# Mutating a minibinder against a Staphylococcus spore coat protein

The target is a Staphylococcus protein annotated as a spore coat protein, and the sequence used here may be just one domain of it.

Target sequence: MILKSLNHVLYYRPSNKITEYELLTKYNPKFINRKCNLIQNQINEMYYLNQSHMTCDEVRGVVAVSYPIDKLVEWIIENKENLQKYKDRSKVNINILKEIISKYSKSDQIAIMTYMNSNGRFRPTQLIDRLCEDIFERTNQKRGQRFKEQERKRILSIMRMRKPINTMNKTKGA

Starting binder, 80 residues: DEDLDMFLDLAIESLKRELDQPEPDYDEVYEIIEDLKPFLANPPIADYVYKKIDEIENEKIKEIVKELVDELIEEIKKNQ

Co-folded model of the target and the binder:
């Protein structure tokens, strides 16, 4: 396992919004569909990987490039399960997105869909920041409460120490 | 593959943006790196991922991303 637990503790950043990566990969229907197809194609290719490779060496079968078959099967099963979890979660997330943006103006809905269809290229910055905050509030209520609590404590501490805080990226919350 | 390029470009751009922050969200960084895992098990595609990482101009960010991908590949090999 990559050192997630150590890095998580050491580098955790308080936030009140999701990232654009999360927005585009978990809430954009076009991207989600393309990613699902890509992963499914990879699963299909890995299924045939080691069997066809054994004959390509014209000097008779140095097979050092093949996976052990039992590990390959485990990989395929794991990735099929992960793909299904991604599909199921994506359906929930797309519904959440639809509910949230239905309360936005029609022009804002169009701008969001343009952003999504361009895979983030045409970014209406304030609108996307608002969307990221609204999704976070809907989906991360405990984390949002901890963020607001930590921010309140930090401000109180700074008022006693008179430390400048203007370099922090704060959202304007409710 | 156009879909692979779309995904890798988004992942790498997102890694660059996050690691360039004064206080990066490393939970997000690891999430992005973990999304590469299905593709790193295929050696030609893993090579292509490293080529995309080599295009990163910021040497510090490039080294961090390479180190994380290296660790993920070692995890894949241990489980194989």
């Amino acid at each position: 396992m990559i050192l997630k637990s150590l890095n998580h503790v050491l580098y955790y950043r308080p936030s009140n919004k999701i990232t654009e990566y999360e927005l585009l990969t978990k809430y954009n229907p076009k991207f989600i569909n393309r990613k699902c197809n890509l992963i499914q194609n990879q699963i299909n290719e890995m299924y045939y990987l080691n069997q066809s490779h054994m004959t390509c060496d014209e000097v008779r079968g140095v097979v050092a490039v093949s996976y052990p078959i039992d590990k390959l099967v485990e990989w395929i099963i794991e990735n099929k399960e992960n793909l299904q979890k991604y599909k199921d979660r994506s359906k929930v997330n797309i519904n959440i997105l639809k509910e949230i943006i239905s309360k936005y103006s029609k022009s804002d809905q169009i701008a969001i869909m343009t952003y999504m269809n361009s895979n983030g290229r045409f970014r209406p910055t304030q609108l996307i920041d608002r969307l990221c905050e609204d999704i976070f509030e809907r989906t991360n209520q405990k984390r949002g409460q901890r963020f607001k609590e930590q921010e309140r404590k930090r401000i109180l501490s700074i008022m006693r120490m008179r430390k400048p805080i203007n370099t922090m990226n704060k959202t304007k919350g409710a | 593959d156009e879909d692979l390029d779309m995904f890798l470009d988004l992942a790498i751009e997102s890694l660059k943006r996050e690691l360039d922050q004064p206080e990066p969200d490393y939970d997000e960084v690891y999430e992005i790196i973990e999304d590469l895992k299905p593709f790193l098990a295929n050696p030609p595609i893993a090579d292509y991922v490293y080529k995309k990482i080599d295009e990163i101009e910021n040497e510090k960010i490039k080294e961090i991303v390479k180190e994380l991908v290296d660790e993920l590949i070692e995890e894949i090999k241990k489980n194989q």

The site is largely helical. Target Y21, L24, F31 and L38 offer nonpolar surface, bordered by charged target residues such as R13, E22, K26, R34 and K35. The starting binder meets it mainly with helices 1 and 2.

Every structure and binding outcome described here is a computational prediction, not a measurement. Each candidate is made from the incumbent, the best design so far, and is compared with it.

## Candidate 1: D3R and Y26D

Binder D3, in helix 1, lies against target R34 and L38 and forms a salt bridge with that arginine. Binder Y26, in helix 2, has no stable contact. Predicted affinity is much lower, and both mutations are dropped. No reliable pose emerges. Placing an arginine opposite target R34 could turn attraction into repulsion, though Y26D may also contribute.

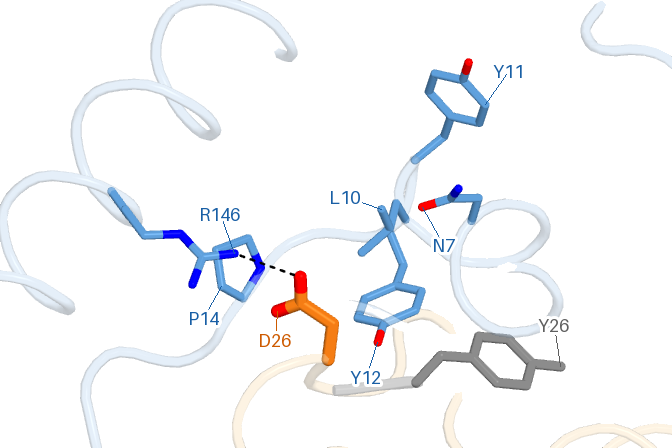
Y26D near target N7, L10, Y11 and Y12, with the old side chain in gray, the new one in orange and target residues in blue. Each close-up shows one of several predicted models, with close polar atoms joined by dashes; the text goes by what most predictions agree on, which may be fewer bonds.

## Candidate 2: E34L and F39Y

In binder helix 2, E34 grazes target M1, while F39 rests on target L38 and Q42. The candidate is predicted to bind much more weakly and is discarded. Binder L34 finds no lasting partner, Y39 keeps the phenylalanine's contacts, and binder E18 loses its salt bridge to target R13. These changes do not clearly explain so large a drop.

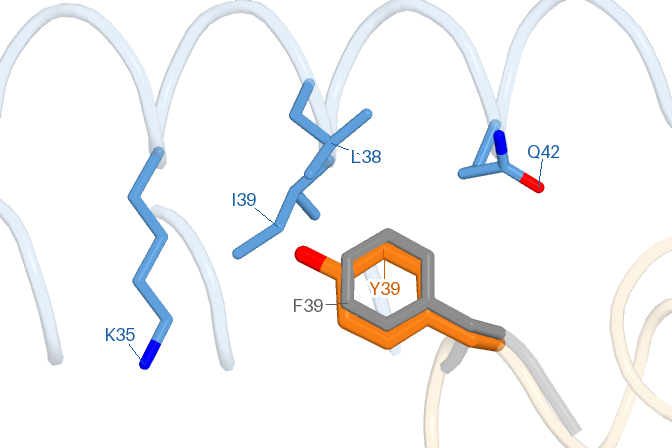
F39Y with target K35, L38, I39 and Q42.

## Candidate 3: M6L and N79R

Binder M6, in helix 1, contacts target F31, R34 and N119, and binder N79, in helix 4, brushes target K71. Predicted affinity decreases, so the incumbent stays. Binder L6 keeps only target N119, while binder R79 and K37 form salt bridges with target E78. The shorter, branched leucine may lack the reach of methionine, a cost the new charge pairs apparently do not offset.

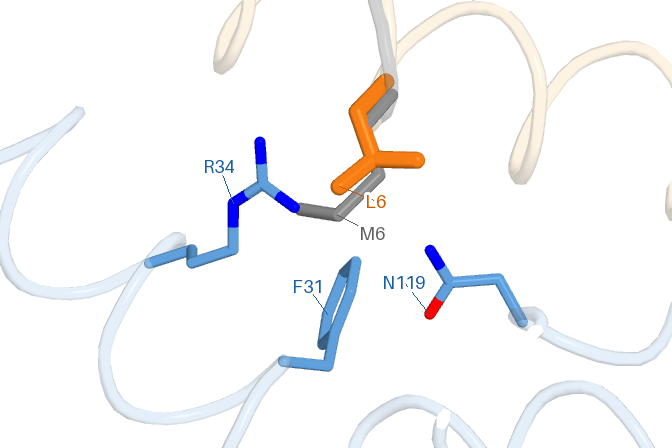
M6L with target F31, R34 and N119.

## Candidate 4: D27S and I45Y

Binder D27, in helix 2, touches and hydrogen-bonds to target H8. Binder I45, in helix 3, only skims target Q42. Predicted affinity is about the same, and neither mutation is kept. Binder S27 now sits against target Y12, and binder Y45 contacts and hydrogen-bonds to target E45. The contacts gained may simply balance those lost.

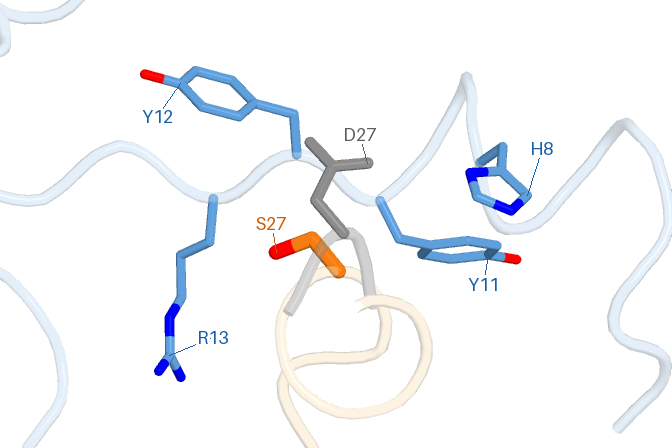
D27S with target H8, Y11, Y12 and R13.

## Candidate 5: K16E and Y26K

Neither binder K16, in helix 1, nor binder Y26 has a persistent target contact. Predicted affinity is higher, and this candidate becomes the incumbent. The pose shifts. Binder E16 still makes no steady contact, but binder K26 lies on target L10, and both it and binder P24 form backbone-to-backbone hydrogen bonds with target Y11. Those bonds need no particular side chain, so the mutations probably help by letting the binder settle against this target loop.

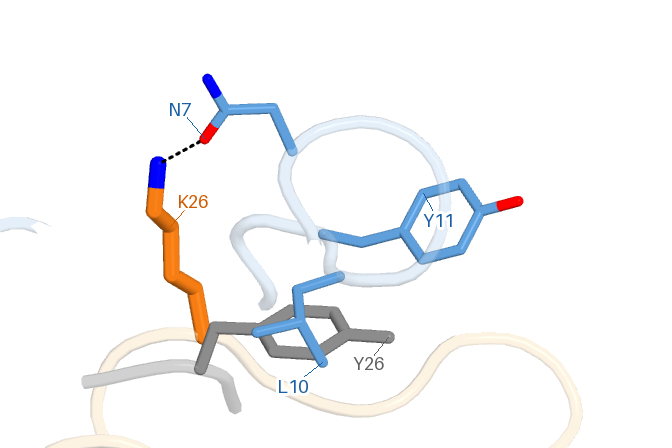
Y26K with target N7, L10 and Y11.

## Candidate 6: A11L and K37Y

Binder A11, in helix 1, hardly reaches target Y21, and binder K37, in helix 2, has no regular partner. Predicted affinity increases, and both mutations are carried forward. Binder L11 nestles against target Y21 and F31, and binder Y37 meets target M1. Binder D3 trades its salt bridge for a hydrogen bond to target N37. Both new side chains plausibly help by covering nonpolar surface, though their shares cannot be separated.

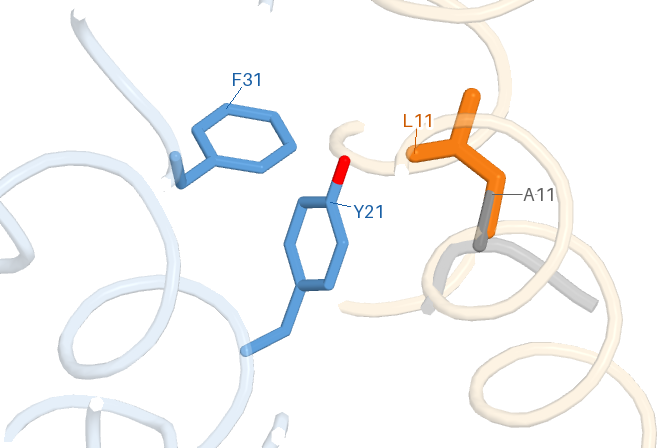
A11L with target Y21 and F31, the old binder laid onto the new pose.

## Candidate 7: D25G and P38R

Binder D25, in the loop before helix 2, hydrogen-bonds to the backbone of target R13. Binder P38, in helix 2, makes no consistent contact. Predicted affinity falls sharply, and the pair is set aside. Binder G25 loses the hydrogen bond, R38 only grazes target I39, and binder L11 leaves target F31. Glycine may loosen the loop, and replacing proline may reshape the helix.

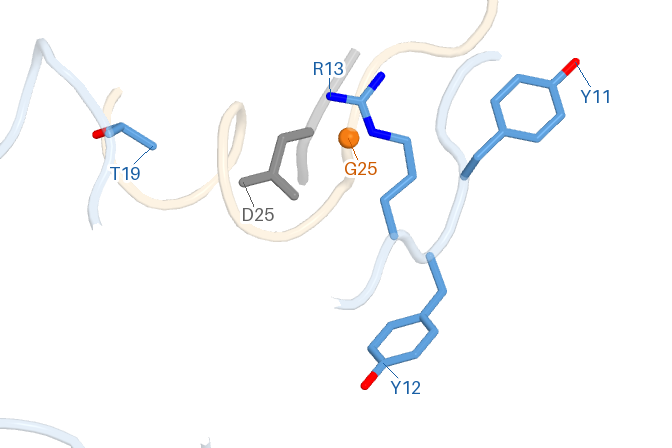
D25G with target Y11, Y12, R13 and T19.

## Candidate 8: S14L and D25M

Binder S14, in helix 1, sits against target Y21, and binder D25 again starts with its bond to the target R13 backbone. This candidate is predicted to bind far more weakly and is not kept. Its placement on the target is uncertain. Leucine may crowd the tyrosine, and methionine, like glycine, cannot reproduce the aspartate's hydrogen bond.

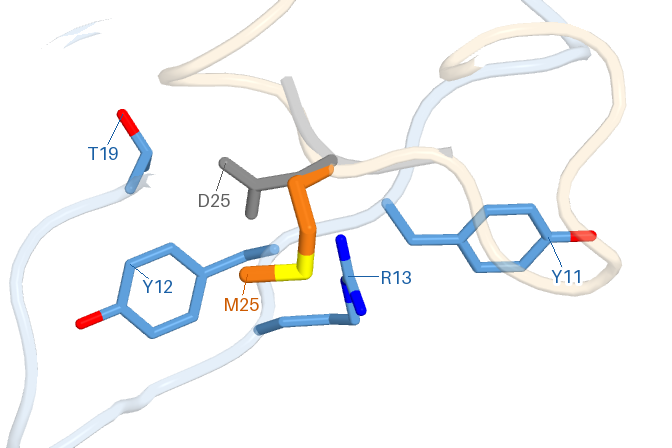
D25M with target Y11, Y12, R13 and T19, the variant laid onto the earlier design's pose.

## Candidate 9: L4V and L11H

In binder helix 1, L4 leans on target L38, and L11 on target Y21 and F31. Predicted affinity is much lower, leaving the incumbent in place. Binder V4 scarcely reaches its partner. Binder H11 keeps both aromatic neighbors and adds a hydrogen bond to target Y21. Valine may be too short, and polar histidine may be costly to bury between the rings.

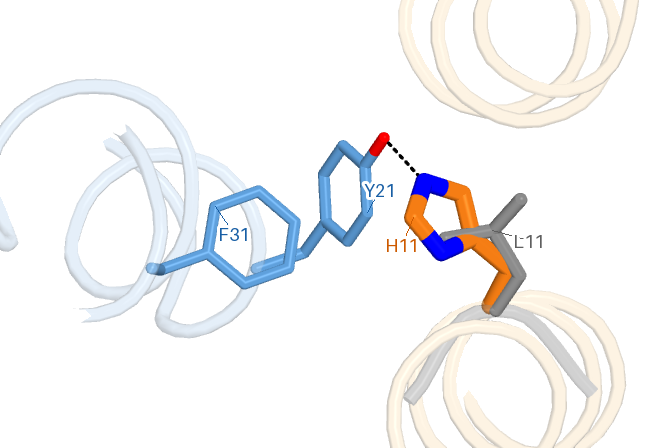
L11H with target Y21 and F31.

## Candidate 10: E23D and Y37I

Binder E23, in the loop, contacts target Y11 and has a backbone hydrogen bond to target R13. Binder Y37 covers target M1. Predicted affinity decreases steeply, and the candidate is dropped. In a shifted pose, binder D23 keeps those contacts and adds a salt bridge to target R13, whereas binder I37 has no stable partner. Losing the tyrosine's reach looks the likelier cause.

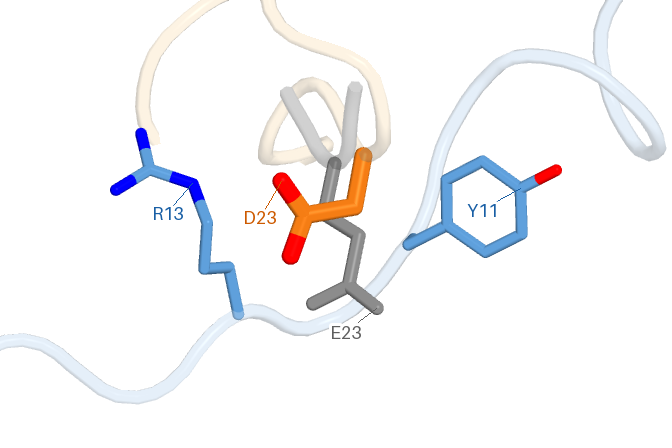
E23D with target Y11 and R13, the old binder laid onto the new pose.

## Candidate 11: E18Y and E71D

Binder E18, in helix 1, forms a salt bridge with target R13. Binder E71, in helix 4, lies along target L3 and K4 and hydrogen-bonds to target K4 and S5. Predicted affinity is essentially unchanged, so the incumbent remains. Binder Y18 rests on target Y21 and bonds to its backbone, while the shorter binder D71 holds only target S5. New aromatic packing may compensate for the losses.

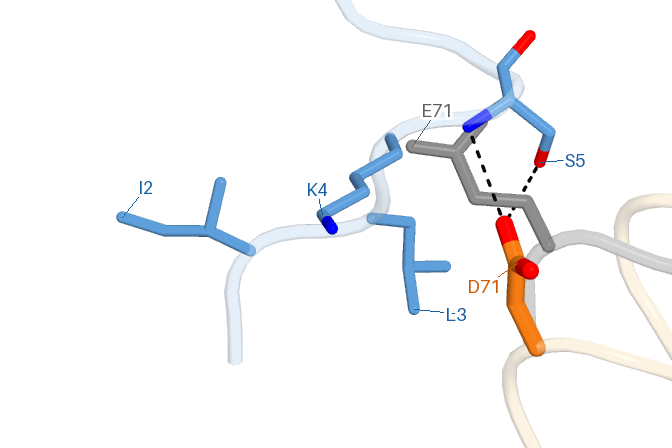
E71D with target I2, L3, K4 and S5.

## Candidate 12: E23L and E75L

Binder E23 touches target Y11 and R13, and binder E75, in helix 4, brushes target M1. The candidate is predicted to bind about as tightly as the incumbent and is not adopted. Binder L23 preserves the packing and backbone bond, suggesting that neither needs a charge. Binder L75 reaches target M1, but binder L72 loses that contact and binder L68 leaves target L3, perhaps an even exchange.

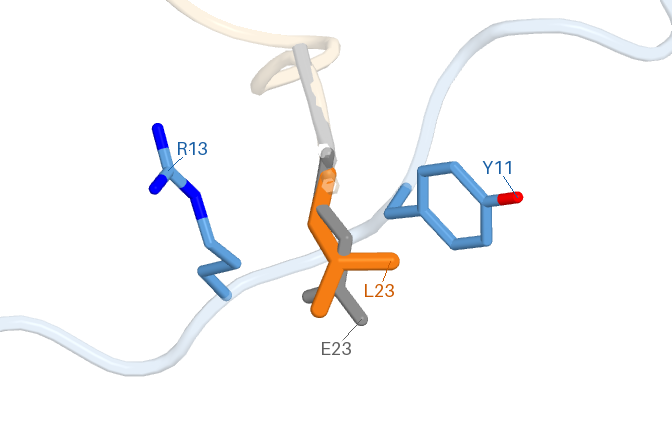
E23L with target Y11 and R13.

## Candidate 13: E23V and Y37V

Binder E23 starts against target Y11 and R13, and binder Y37 against target M1. Predicted affinity is far lower, and both mutations are discarded. Binder V23 keeps target Y11 but loses the backbone bond, and binder V37 hardly meets the methionine. Both candidates that shorten binder Y37 fare badly, which points to that position, although each also changes binder E23.

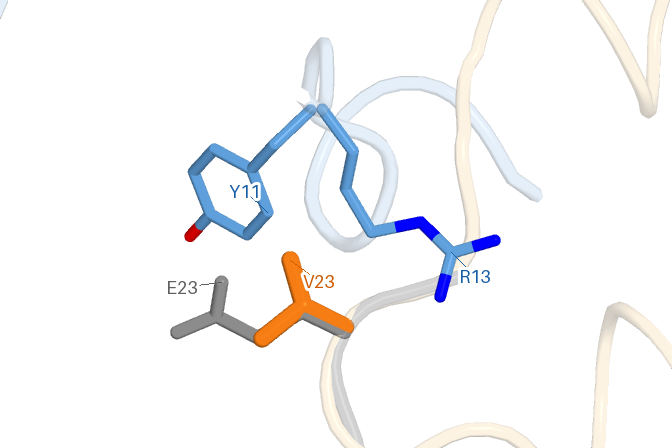
E23V with target Y11 and R13, the old binder laid onto the new pose.

## Candidate 14: P24I and Q80E

Binder P24 rests on target Y11, and their backbones share a hydrogen bond. Binder Q80, at the C-terminus, has no lasting contact. Predicted affinity drops greatly, so the incumbent stands. The complex cannot be modelled with confidence. Proline's rigidity may be what holds the binder loop in shape for backbone pairing, though Q80E is not ruled out.

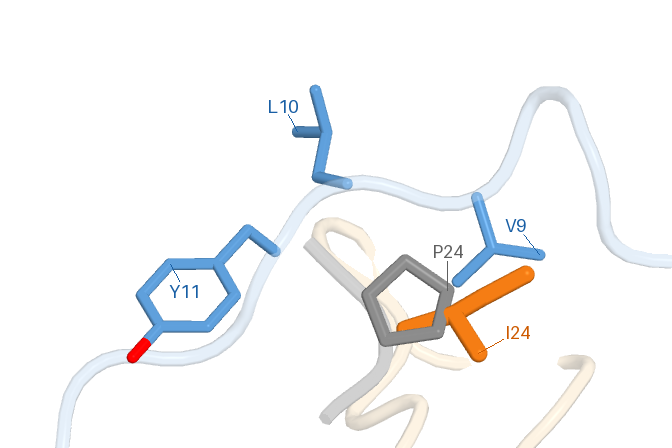
P24I with target V9, L10 and Y11.

## Candidate 15: F7A and I32M

Binder F7, in helix 1, spans target F31, K35 and L38. Binder I32, in helix 2, touches target Y21. The candidate is predicted to bind more weakly and is set aside. Binder A7 keeps only target F31, M32 stays on the tyrosine, and binder L4 slips off target L38. Removing the ring probably leaves a nonpolar patch poorly covered.

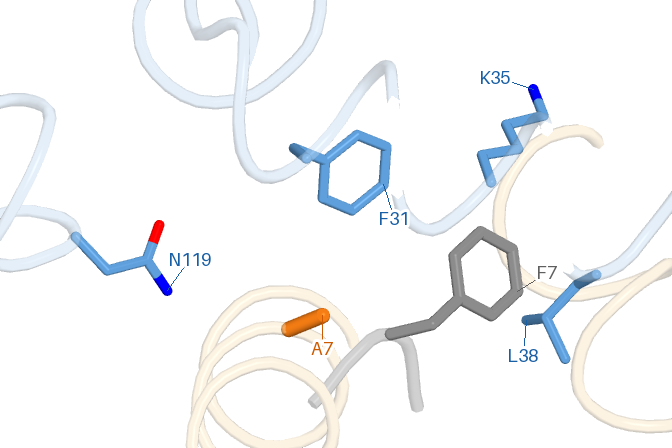
F7A with target F31, K35, L38 and N119.

## Candidate 16: P22R and A41L

Both positions lie in binder loops, where P22 skims target Y11 and A41 has no steady partner. Predicted affinity is lower, and neither mutation is retained. Binder R22 remains marginal, while L41 reaches target W75. The pose shifts, and binder L11 leaves target Y21. The peripheral gain may come at the expense of central packing.

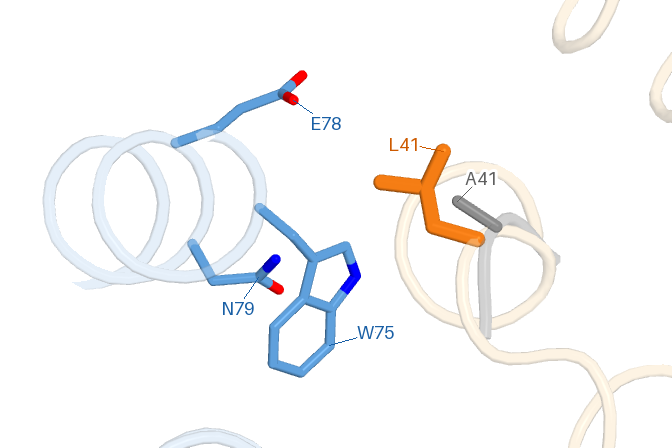
A41L with target W75, E78 and N79, the old binder laid onto the new pose.

## Candidate 17: L10F and E31M

Binder L10, in helix 1, contacts target L24, F31 and N119. Binder E31, in helix 2, touches target Y21 and forms a salt bridge with target K26, but sits close to the like-charged target E22. The candidate is predicted to bind more tightly and becomes the incumbent. Binder F10 keeps the leucine's partners and adds target Y21 and T25, while binder M31 lies across target Y21, E22 and K26. The ring probably fills the site better, and methionine may relieve repulsion at the price of the salt bridge.

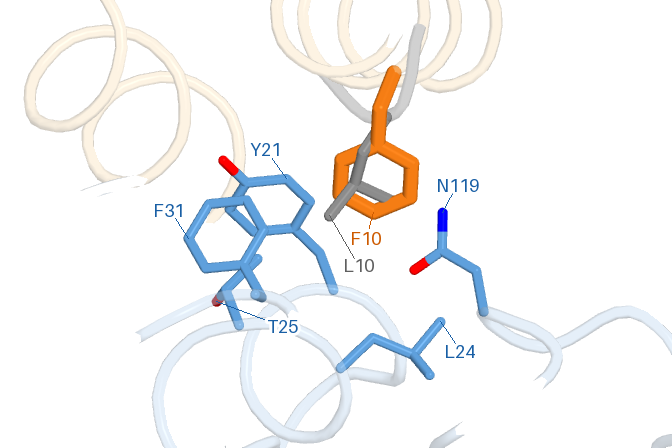
L10F with target Y21, L24, T25, F31 and N119.

## Candidate 18: D3L and L4A

Binder D3 now only grazes target R34 and L38, while binder L4 sits on target L38. Predicted affinity decreases markedly, and the incumbent is kept. Binder L3 and A4 make only glancing contacts, and binder F10 loses target T25. As with valine, a shorter residue 4 may unseat helix 1, though losing the aspartate near target R34 could also matter.

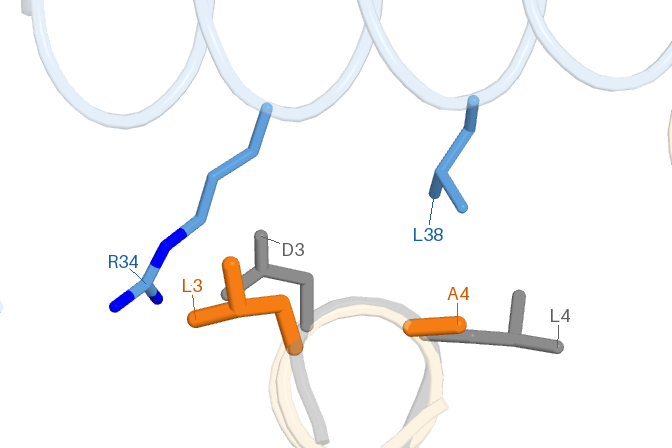
D3L and L4A with target R34 and L38.

## The resulting design

Candidate 17 is the best overall, carrying L10F, A11L, K16E, Y26K, E31M and K37Y. Its predicted affinity is much higher than that of the starting binder, and its interface is modelled with confidence.

Final sequence: DEDLDMFLDFLIESLERELDQPEPDKDEVYMIIEDLYPFLANPPIADYVYKKIDEIENEKIKEIVKELVDELIEEIKKNQ

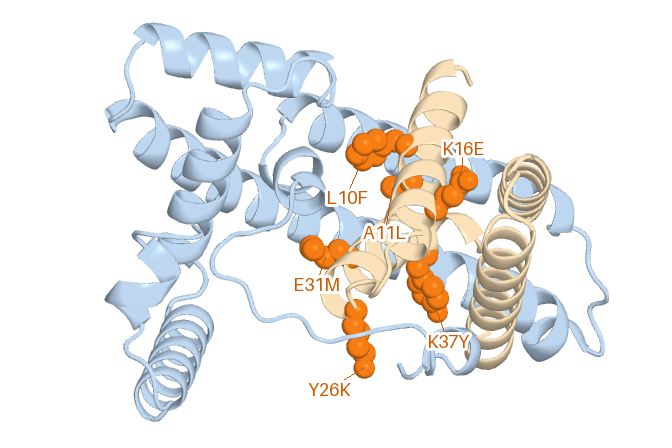
The final complex, with the target in pale blue, the binder in pale orange and side chains that differ from the start as orange spheres.

## What this target wants from a binder

Because the mutations come in pairs, preferences at single positions remain inferences. The predictions favor large nonpolar side chains on binder helix 1, with F7, F10 and L11 gathered around target F31 and the latter two also meeting target Y21. They favor leucine at binder position 4 against target L38, flexible methionine at 6 and a small residue at 14.

On binder helix 2, they favor uncharged M31 beside target E22, polar D35 bonding to target Y21 and K35, and the long reach of Y37 toward target M1. Binder L68, E71 and L72 cover the target's N-terminal segment. Binder P24 and K26 pair with the backbone of target Y11, and the predictions favor keeping D25 between them.

They disfavor shrinking binder positions 4, 7 or 37, putting a polar residue at 11, and replacing P24 or the aspartate at 3. Extra salt bridges and peripheral contacts bring no reliable predicted gain, especially when central packing is lost.